The binder, a nanobody, covers a mostly helical surface on a helix-turn-helix transcriptional regulator from Enterobacteriaceae, where leucines and alanines lie among charged side chains. All structures and binding effects described here are computed, not measured.

Target sequence: MTGFELRLWRRGFDWSQERAAEELGISVRSYITYESHEPPRIIALAALALEKKVNGRSDTDFLKWRQEHKLTQTNAAKMLGVSLRCYIDYEKIKAPYFACLAIHALEGANKFLI

Starting nanobody: EVQLVESGGGVVQPGGSLRLSCAASGFTFSNAALYWYRQAAGIERELIASIRIGGRTYYVDSVKGRFTISRDNSENTMYLQMNSLRAEDTGLYYCAAFALVILGPLVVTVETYWGQGTLVTVSS

Folding the sequences together gives this model.
């Protein structure tokens, strides 16, 4: 996903950059940077979750999700496009909203695409 | 291989109608969000309409009430019905699909697919 494609995604909701950042749970400065450059994979997954009207929940159980898919922490991090350190934090402490969105996009995909 | 092929463009007088089609292959059509964009000369592509996976539609204000987006999942085809066409509707019309692609247990990507465009000219 390019920054241009992320812009097209946002405009598909008729959202400002500020609104899109709010819906993803990131700063507006980060969102603007992503439209000018390539967004991280986890942000692209979060955007897809919003297309499906999937709500990310703050109580998303990353450990349970990973174990259901029989993934190591390293492989789960690679799948989300984050560092291993970030992924371990998602399991041990509260994950950011965009990460919760990204996991819901993957759950929908596994159920409906494969 | 993923393909999106637009058709139905042409020359029409102001006030006329056209129906655009976007034939899709190479992905699960029912699980994609689908979009119509247009590009007038010297302007960047602009969103016209979208239809979500759940069927919810969106239209920009300049086409509301004149254009209707729809999808037929049995034919893997999206449509744009354009009524009451105006000179400012002239441009190259693209379809796009926004899809999650899972190539294996560790290979997940988000892909945007574009057609090549179909030309719509509104002139007297």
């Amino acid at each position: 996903m390019t920054g241009f494609e992320l812009r097209l995604w946002r405009r598909g909701f008729d959202w400002s950059q500020e609104r899109a950042a709010e819906e993803l749970g990131i700063s507006v400065r980060s969102y603007i940077t992503y439209e000018s450059h390539e967004p991280p994979r986890i942000i692209a997954l979060a955007a897809l979750a919003l297309e499906k009207k999937v709500n990310g929940r703050s109580d998303t159980d990353f450990l349970k999700w990973r174990q259901e898919h029989k993934l190591t922490q390293t492989n789960a991090a690679k799948m989300l496009g984050v560092s291993l350190r970030c992924y371990i934090d998602y399991e041990k402490i509260k994950a950011p909203y965009f990460a919760c969105l990204a996991i819901h996009a993957l759950e929908g995909a596994n159920k409906f695409l494969i | 291989e993923v393909q999106l092929v637009e058709s139905g463009g042409g020359v029409v007088q102001p006030g006329g109608s056209l129906r655009l089609s976007c034939a899709a292959s190479g992905f699960t059509f029912s699980n994609a969000a689908l979009y119509w964009y247009r590009q007038a000369a010297g302007i960047e592509r602009e969103l016209i309409a979208s239809i979500r996976i759940g069927g919810r539609t969106y239209y920009v204000d300049s086409v509301k009430g004149r254009f209707t987006i729809s999808r037929d999942n049995s034919e893997n085809t999206m449509y744009l019905q354009m009524n009451s066409l105006r000179a400012e509707d002239t441009g190259l019309y693209y379809c796009a699909a926004f899809a999650l692609v899972i190539l294996g247990p560790l290979v997940v990507t988000v892909e945007t697919y574009w057609g090549q465009g179909t030309l719509v000219t509104v002139s007297s």

Numbering is sequential along each chain and follows no antibody scheme. Substitutions are always in the binder, and each trial is compared with the reference, the best design up to that point.

Trial 1 changes L to G at position 106, a CDR3 residue resting against target N75. This is predicted to improve binding greatly, and it enters the reference. The glycine only grazes target N75, K78 and M79, while binder S50 gains a hydrogen bond to the target G12 backbone. Glycine's flexibility and lack of bulk may let the loop settle better.

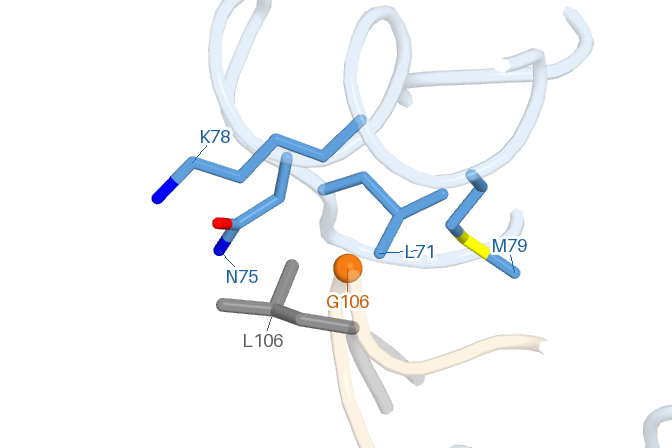
L to G at position 106 near target N75, K78 and M79, with old side chains gray, new ones orange and target residues blue. The close-ups each come from a single predicted structure, whose polar contacts are dashed; only those that persist from model to model count as bonds in the text.

Trial 2 makes four substitutions: R to H at position 52, F to L at 98, L to I at 100 and E to K at 111. On the target, the arginine contacts G12 and F13 and forms a salt bridge with E51; the phenylalanine touches M1, W9, A47 and L48; the leucine meets L106 and A109; and the glutamate hydrogen-bonds to the M1 backbone near E5. The set is expected to help, and all four are kept. Binder H52 hydrogen-bonds to target E51, binder L98 meets target M1 and E5, and binder I100 nestles among target L45, L48, A105 and A109. Better nonpolar packing and relief of repulsion from target E5 may both contribute.

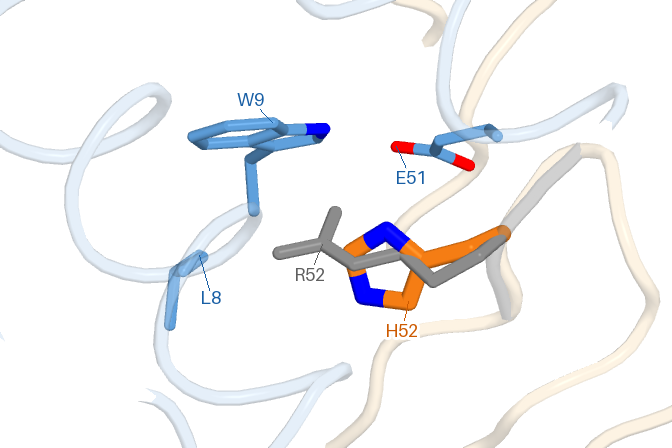
R to H at position 52, with target L8, W9 and E51.

Trial 3 changes G to D at position 26, N to V at 31, V to K at 108 and K to N at 111. Position 26 has no lasting contact, and 111 grazes target M1. Binder N31 hydrogen-bonds to target K52 and G108, while binder V108 lies on target M79 and L106. Binding is predicted to be severely impaired. No reliable complex emerges, perhaps because hydrogen bonds are removed and a charge meets a nonpolar patch.

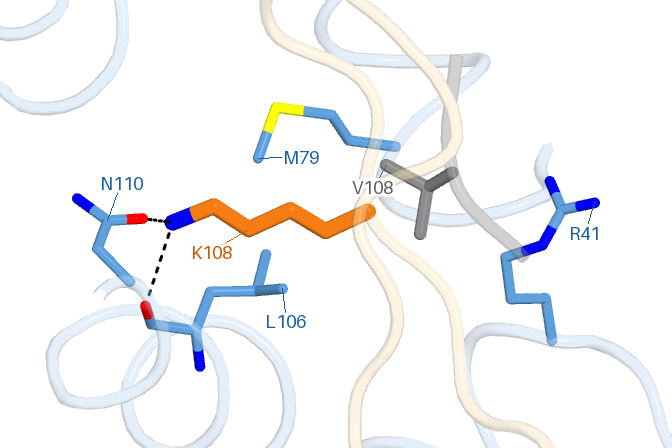
V to K at position 108, with target R41, M79 and L106.

Trial 4 combines G to Y at position 26, I to H at 53, V to Y at 108 and V to W at 110. The isoleucine touches target L48, E51 and K52, and the valines together cover target R41, L45, M79 and L106. These substitutions are expected to hurt badly. The binder cannot be placed with confidence; the rings may be too large for the valine sites.

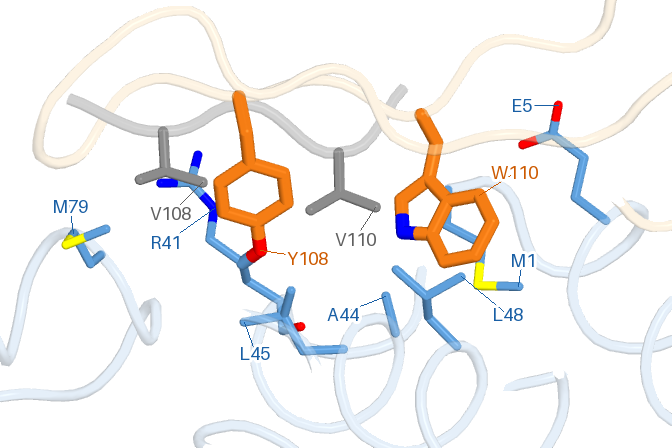
V to Y at position 108 and V to W at 110, with target R41, L45 and M79.

Trial 5 changes F to S at position 27, Y to D at 58, I to M at 102 and V to A at 108. The phenylalanine has no steady partner, the tyrosine lies on target L8 and R11, and the isoleucine meets target M79, A109 and F112. The combination is predicted to impair binding greatly. The binder shifts, its M102 retaining only target A109 and its A108 just brushing target R41. Thinner hydrophobic packing is a plausible cause.

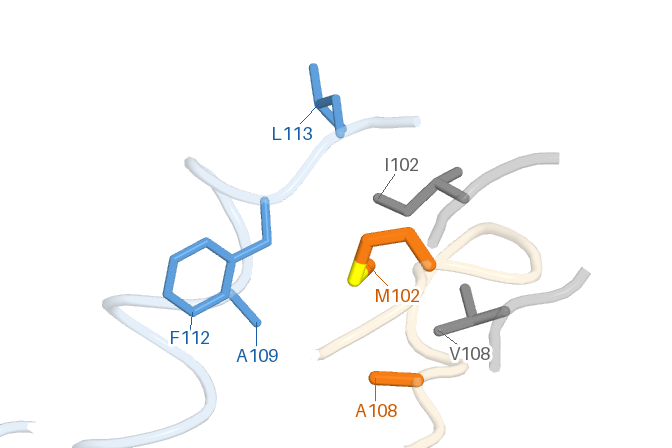
I to M at position 102 and V to A at 108, with target A109, F112 and L113.

Trial 6 pairs Y to R at position 35, which rests on target L8, with I to L at 53, which sits against target L48, E51 and K52. The pair is expected to hurt severely, and no dependable binding mode is found. Arginine may suit the leucine surface poorly, though the altered branching at 53 could also matter.

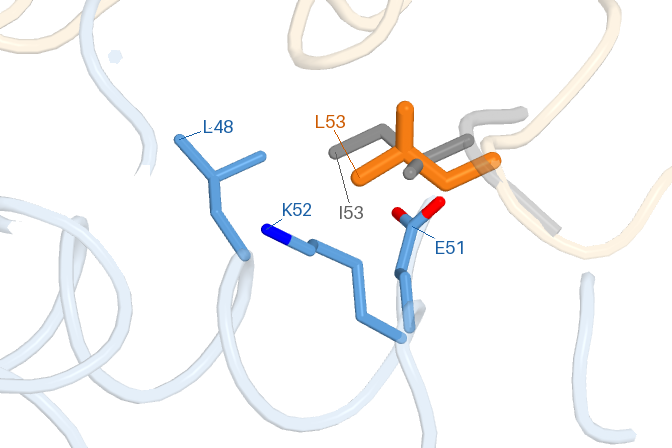
I to L at position 53, with target L48, E51 and K52.

Trial 7 changes T to H at position 28, which skims target G108, A109 and N110, and P to T at 105, which touches target N75. This is predicted to impair binding. The histidine reaches target F112, but position 105 loses its contact and binder I102 leaves target M79. Proline may help hold CDR3 in shape.

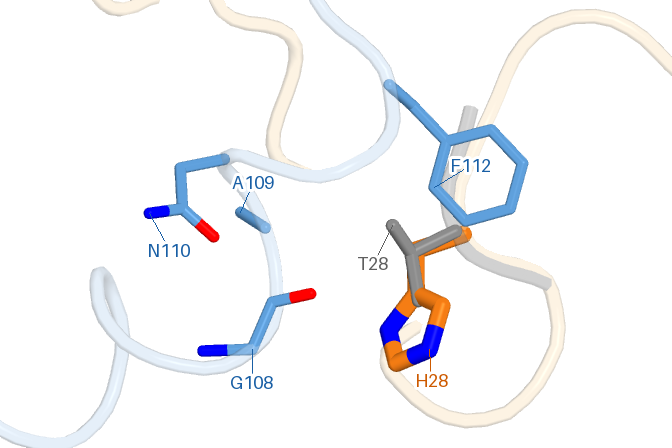
T to H at position 28, with target G108, A109 and F112.

Trial 8 repeats T to H at position 28 alongside I to Y at 102, whose target partners are M79, A109 and F112. Here the substitutions are expected to hurt greatly. The tyrosine keeps only target A109, and binder H52, I53 and L98 also lose contacts. A poorly fitting ring may unsettle the wider interface.

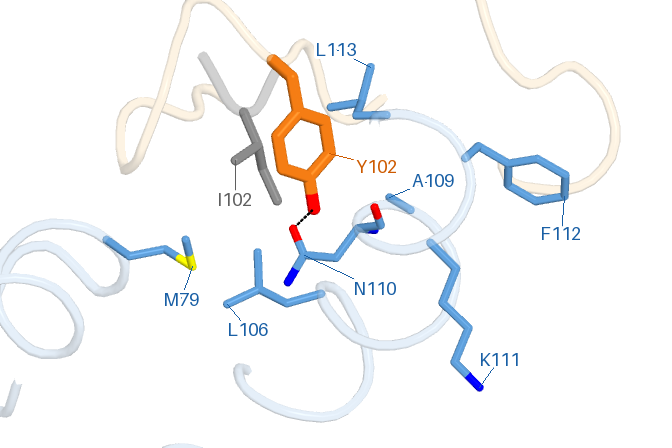
I to Y at position 102, with target M79, A109 and F112.

Trial 9 changes only I to L at position 102, against that same patch. It is predicted to impair binding. Leucine touches target A109 and K111 but leaves M79 and F112, and binder N31 loses its hydrogen bond to target K52. Since leucine and isoleucine are isomers, the site probably selects for shape as well as hydrophobicity.

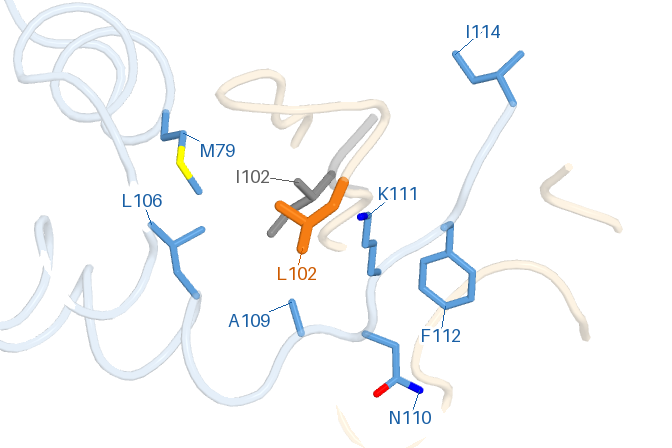
I to L at position 102, with target M79, A109 and K111.

Trial 10 introduces G to A at position 26, Y to D at 35, I to R at 53 and Y to F at 58. Both tyrosines lie on target L8, and the isoleucine spans target L48, E51 and K52. The group is expected to hurt badly, leaving no trustworthy structure. New charges beside the target's leucines may be costly to bury.

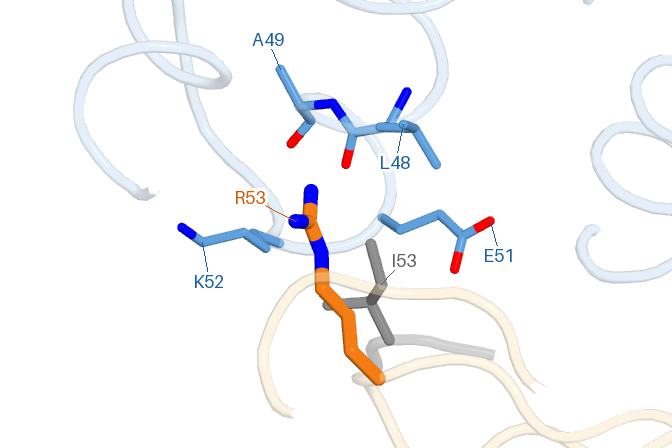
I to R at position 53, with target L48, E51 and K52.

Trial 11 restores two starting residues, with I to L at position 100 and K to E at 111. The isoleucine contacts target L45, L48, A105 and A109, while the lysine hardly reaches target M1. The reversal is predicted to impair binding strongly. Leucine trades target A105 for L106, glutamate finds no steady partner, and binder L47 leaves target F4 and L8. Branching at 100, charge at 111 or both appear to matter.

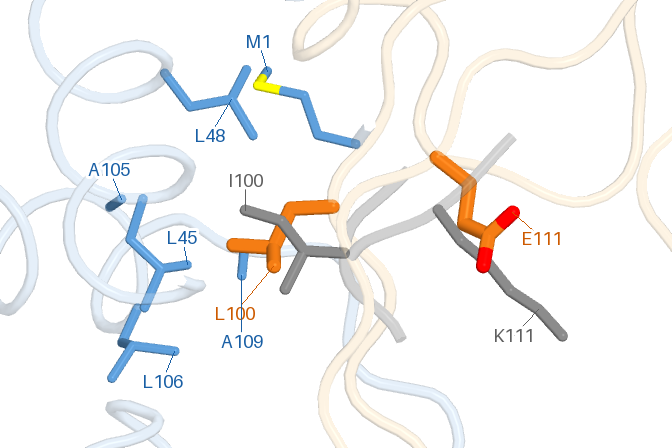
I to L at position 100 and K to E at 111, with target M1, L45, L48 and A105.

Trial 12 changes Y to K at position 35, I to W at 53, R to E at 56 and P to M at 105. Their target contacts include L8, L48, F13 and N75, respectively. Together they are expected to hurt severely. The binder's placement becomes uncertain, so contacts cannot show which change is responsible.

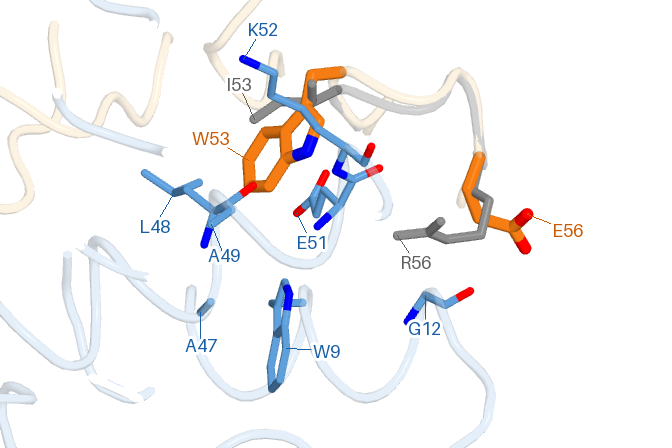
I to W at position 53 and R to E at 56, with target G12, L48 and E51.

Trial 13 changes G to S at position 104, a CDR3 residue with no persistent target contact. Predicted binding is essentially unchanged, and the reference keeps glycine. Serine also finds no partner, suggesting room for a small side chain but little to gain.

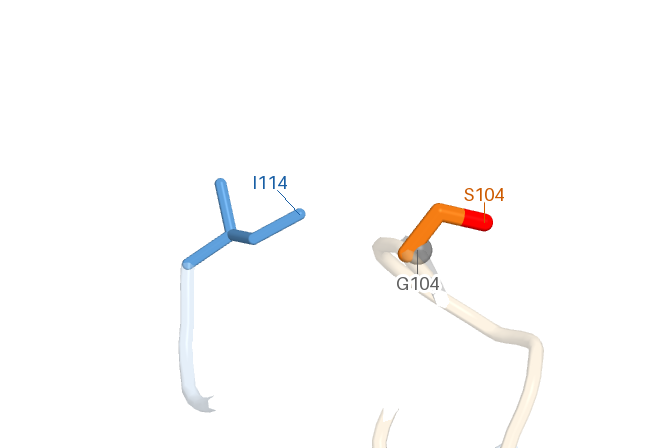
G to S at position 104, with target I114.

Trial 14 combines F to W at position 27, R to K at 56, I to E at 102 and V to A at 110. The arginine lies on target G12 and F13, the isoleucine on target M79, A109 and F112, and the valine on target R41 and L45. Binding is predicted to be greatly impaired. The binder moves, positions 56 and 102 disengage, and the alanine meets target A44 instead. A charge at the nonpolar site around position 102 is one likely contributor.

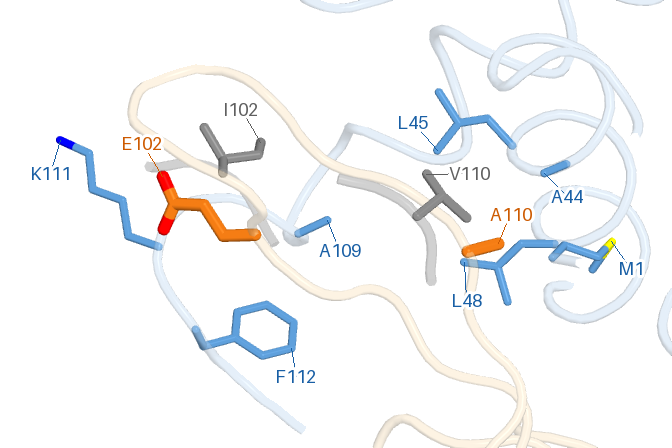
V to A at position 110 and I to E at 102, with target A44, L45, A109 and F112.

Trial 15 changes Y to F at position 35, Y to W at 58, P to D at 105 and G to Q at 106. The tyrosines share target L8, and the proline and glycine lie by target N75. This is expected to hurt greatly. No convincing complex forms in the model, possibly because CDR3 needs its proline and glycine, though the aromatic changes cannot be excluded.

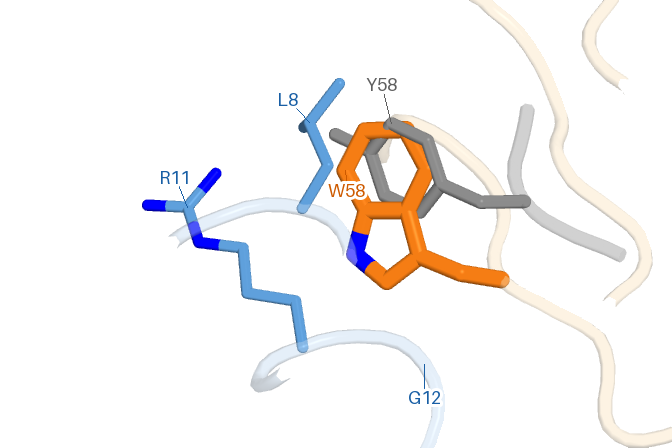
Y to W at position 58, with target L8, R11 and G12.

Trial 16 pairs S to D at position 30, which has no regular partner, with G to S at 54, which just reaches target E51. The pair is predicted to improve binding, and both join the reference. Binder S54 hydrogen-bonds to target E51 through backbone and side chain, while binder H52 gives up its own bond there. The aspartate lightly touches target K52 and K111. The new bonds, charge attraction or both may explain the gain.

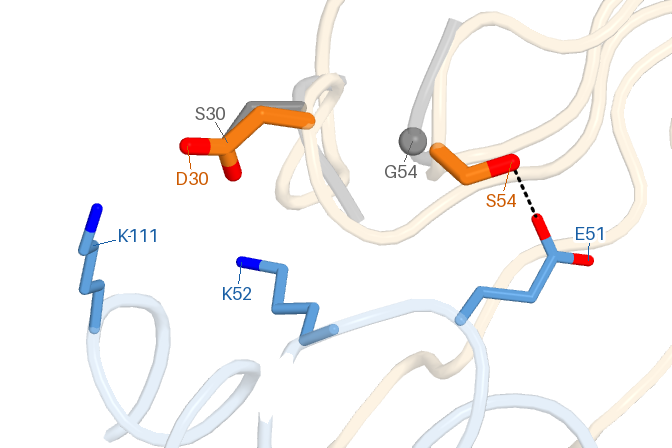
G to S at position 54 and S to D at 30, with target E51, K52 and K111.

Trial 17 changes S to F at position 54, I to L at 102, P to A at 105 and K to S at 111. The first three touch target residues including E51, M79 and N75, respectively, and the lysine grazes target M1. These changes are expected to hurt badly, and no reliable arrangement results. Losing the serine hydroxyl may compound the cost seen earlier for leucine at 102.

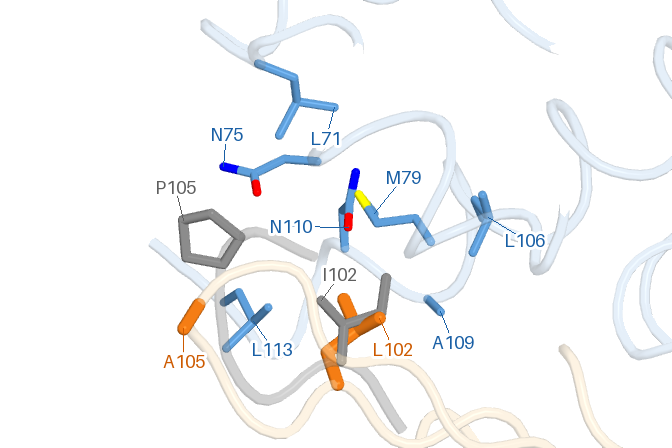
I to L at position 102 and P to A at 105, with target N75, M79 and A109.

Trial 18 changes D to I at position 30, close to target K52 and K111, and G to R at 106, close to target N75, K78 and M79. They are predicted to impair binding sharply. Neither new residue holds a contact. The loss may reflect removing a negative charge near lysines, constraining the loop, or both.

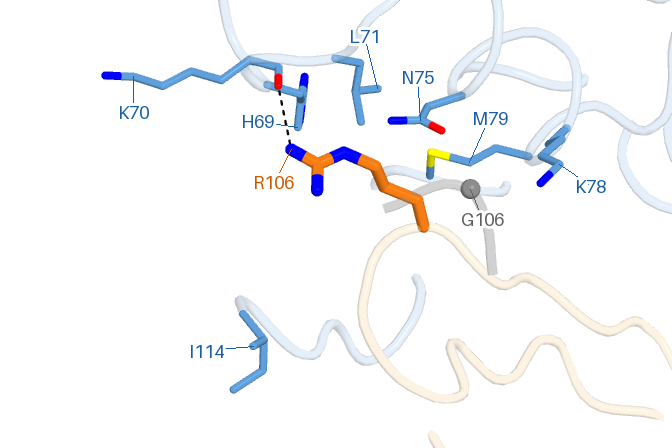
G to R at position 106, with target N75, K78 and M79.

The best design overall comes from trial 16 and is predicted to bind far better than the start. Its new residues are D30, H52, S54, L98, I100, G106 and K111.

Final nanobody: EVQLVESGGGVVQPGGSLRLSCAASGFTFDNAALYWYRQAAGIERELIASIHISGRTYYVDSVKGRFTISRDNSENTMYLQMNSLRAEDTGLYYCAALAIVILGPGVVTVKTYWGQGTLVTVSS

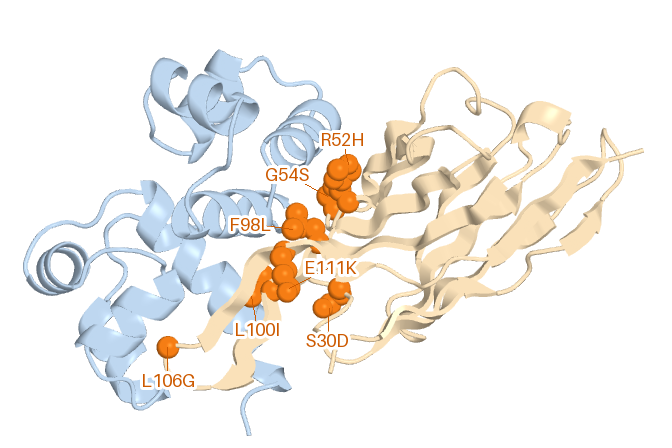
The final complex, with the target pale blue, the binder pale orange and side chains that differ from the start as orange spheres.

The predictions favor compact, branched hydrophobic side chains in CDR3: isoleucine at 100 against target L45, L48 and A105, isoleucine at 102 against target M79 and A109, and valines at 108 and 110, whose backbones hydrogen-bond to target R41 and M1. They also favor proline at 105, glycine at 106, tyrosines at 35 and 58 over target L8, and isoleucine at 53 beside target L48. Target E51 and K52 appear best served by small polar partners, binder S54 and N31, with an acidic residue at 30.

Only the preferences at 102 and 106 rest on single substitutions; the rest are inferred from combinations. The predictions argue against new charges at 35, 53, 102 or 108, large rings in place of the branched residues, and long side chains at 106. Even exchanging isoleucine for leucine should not be assumed harmless on this surface.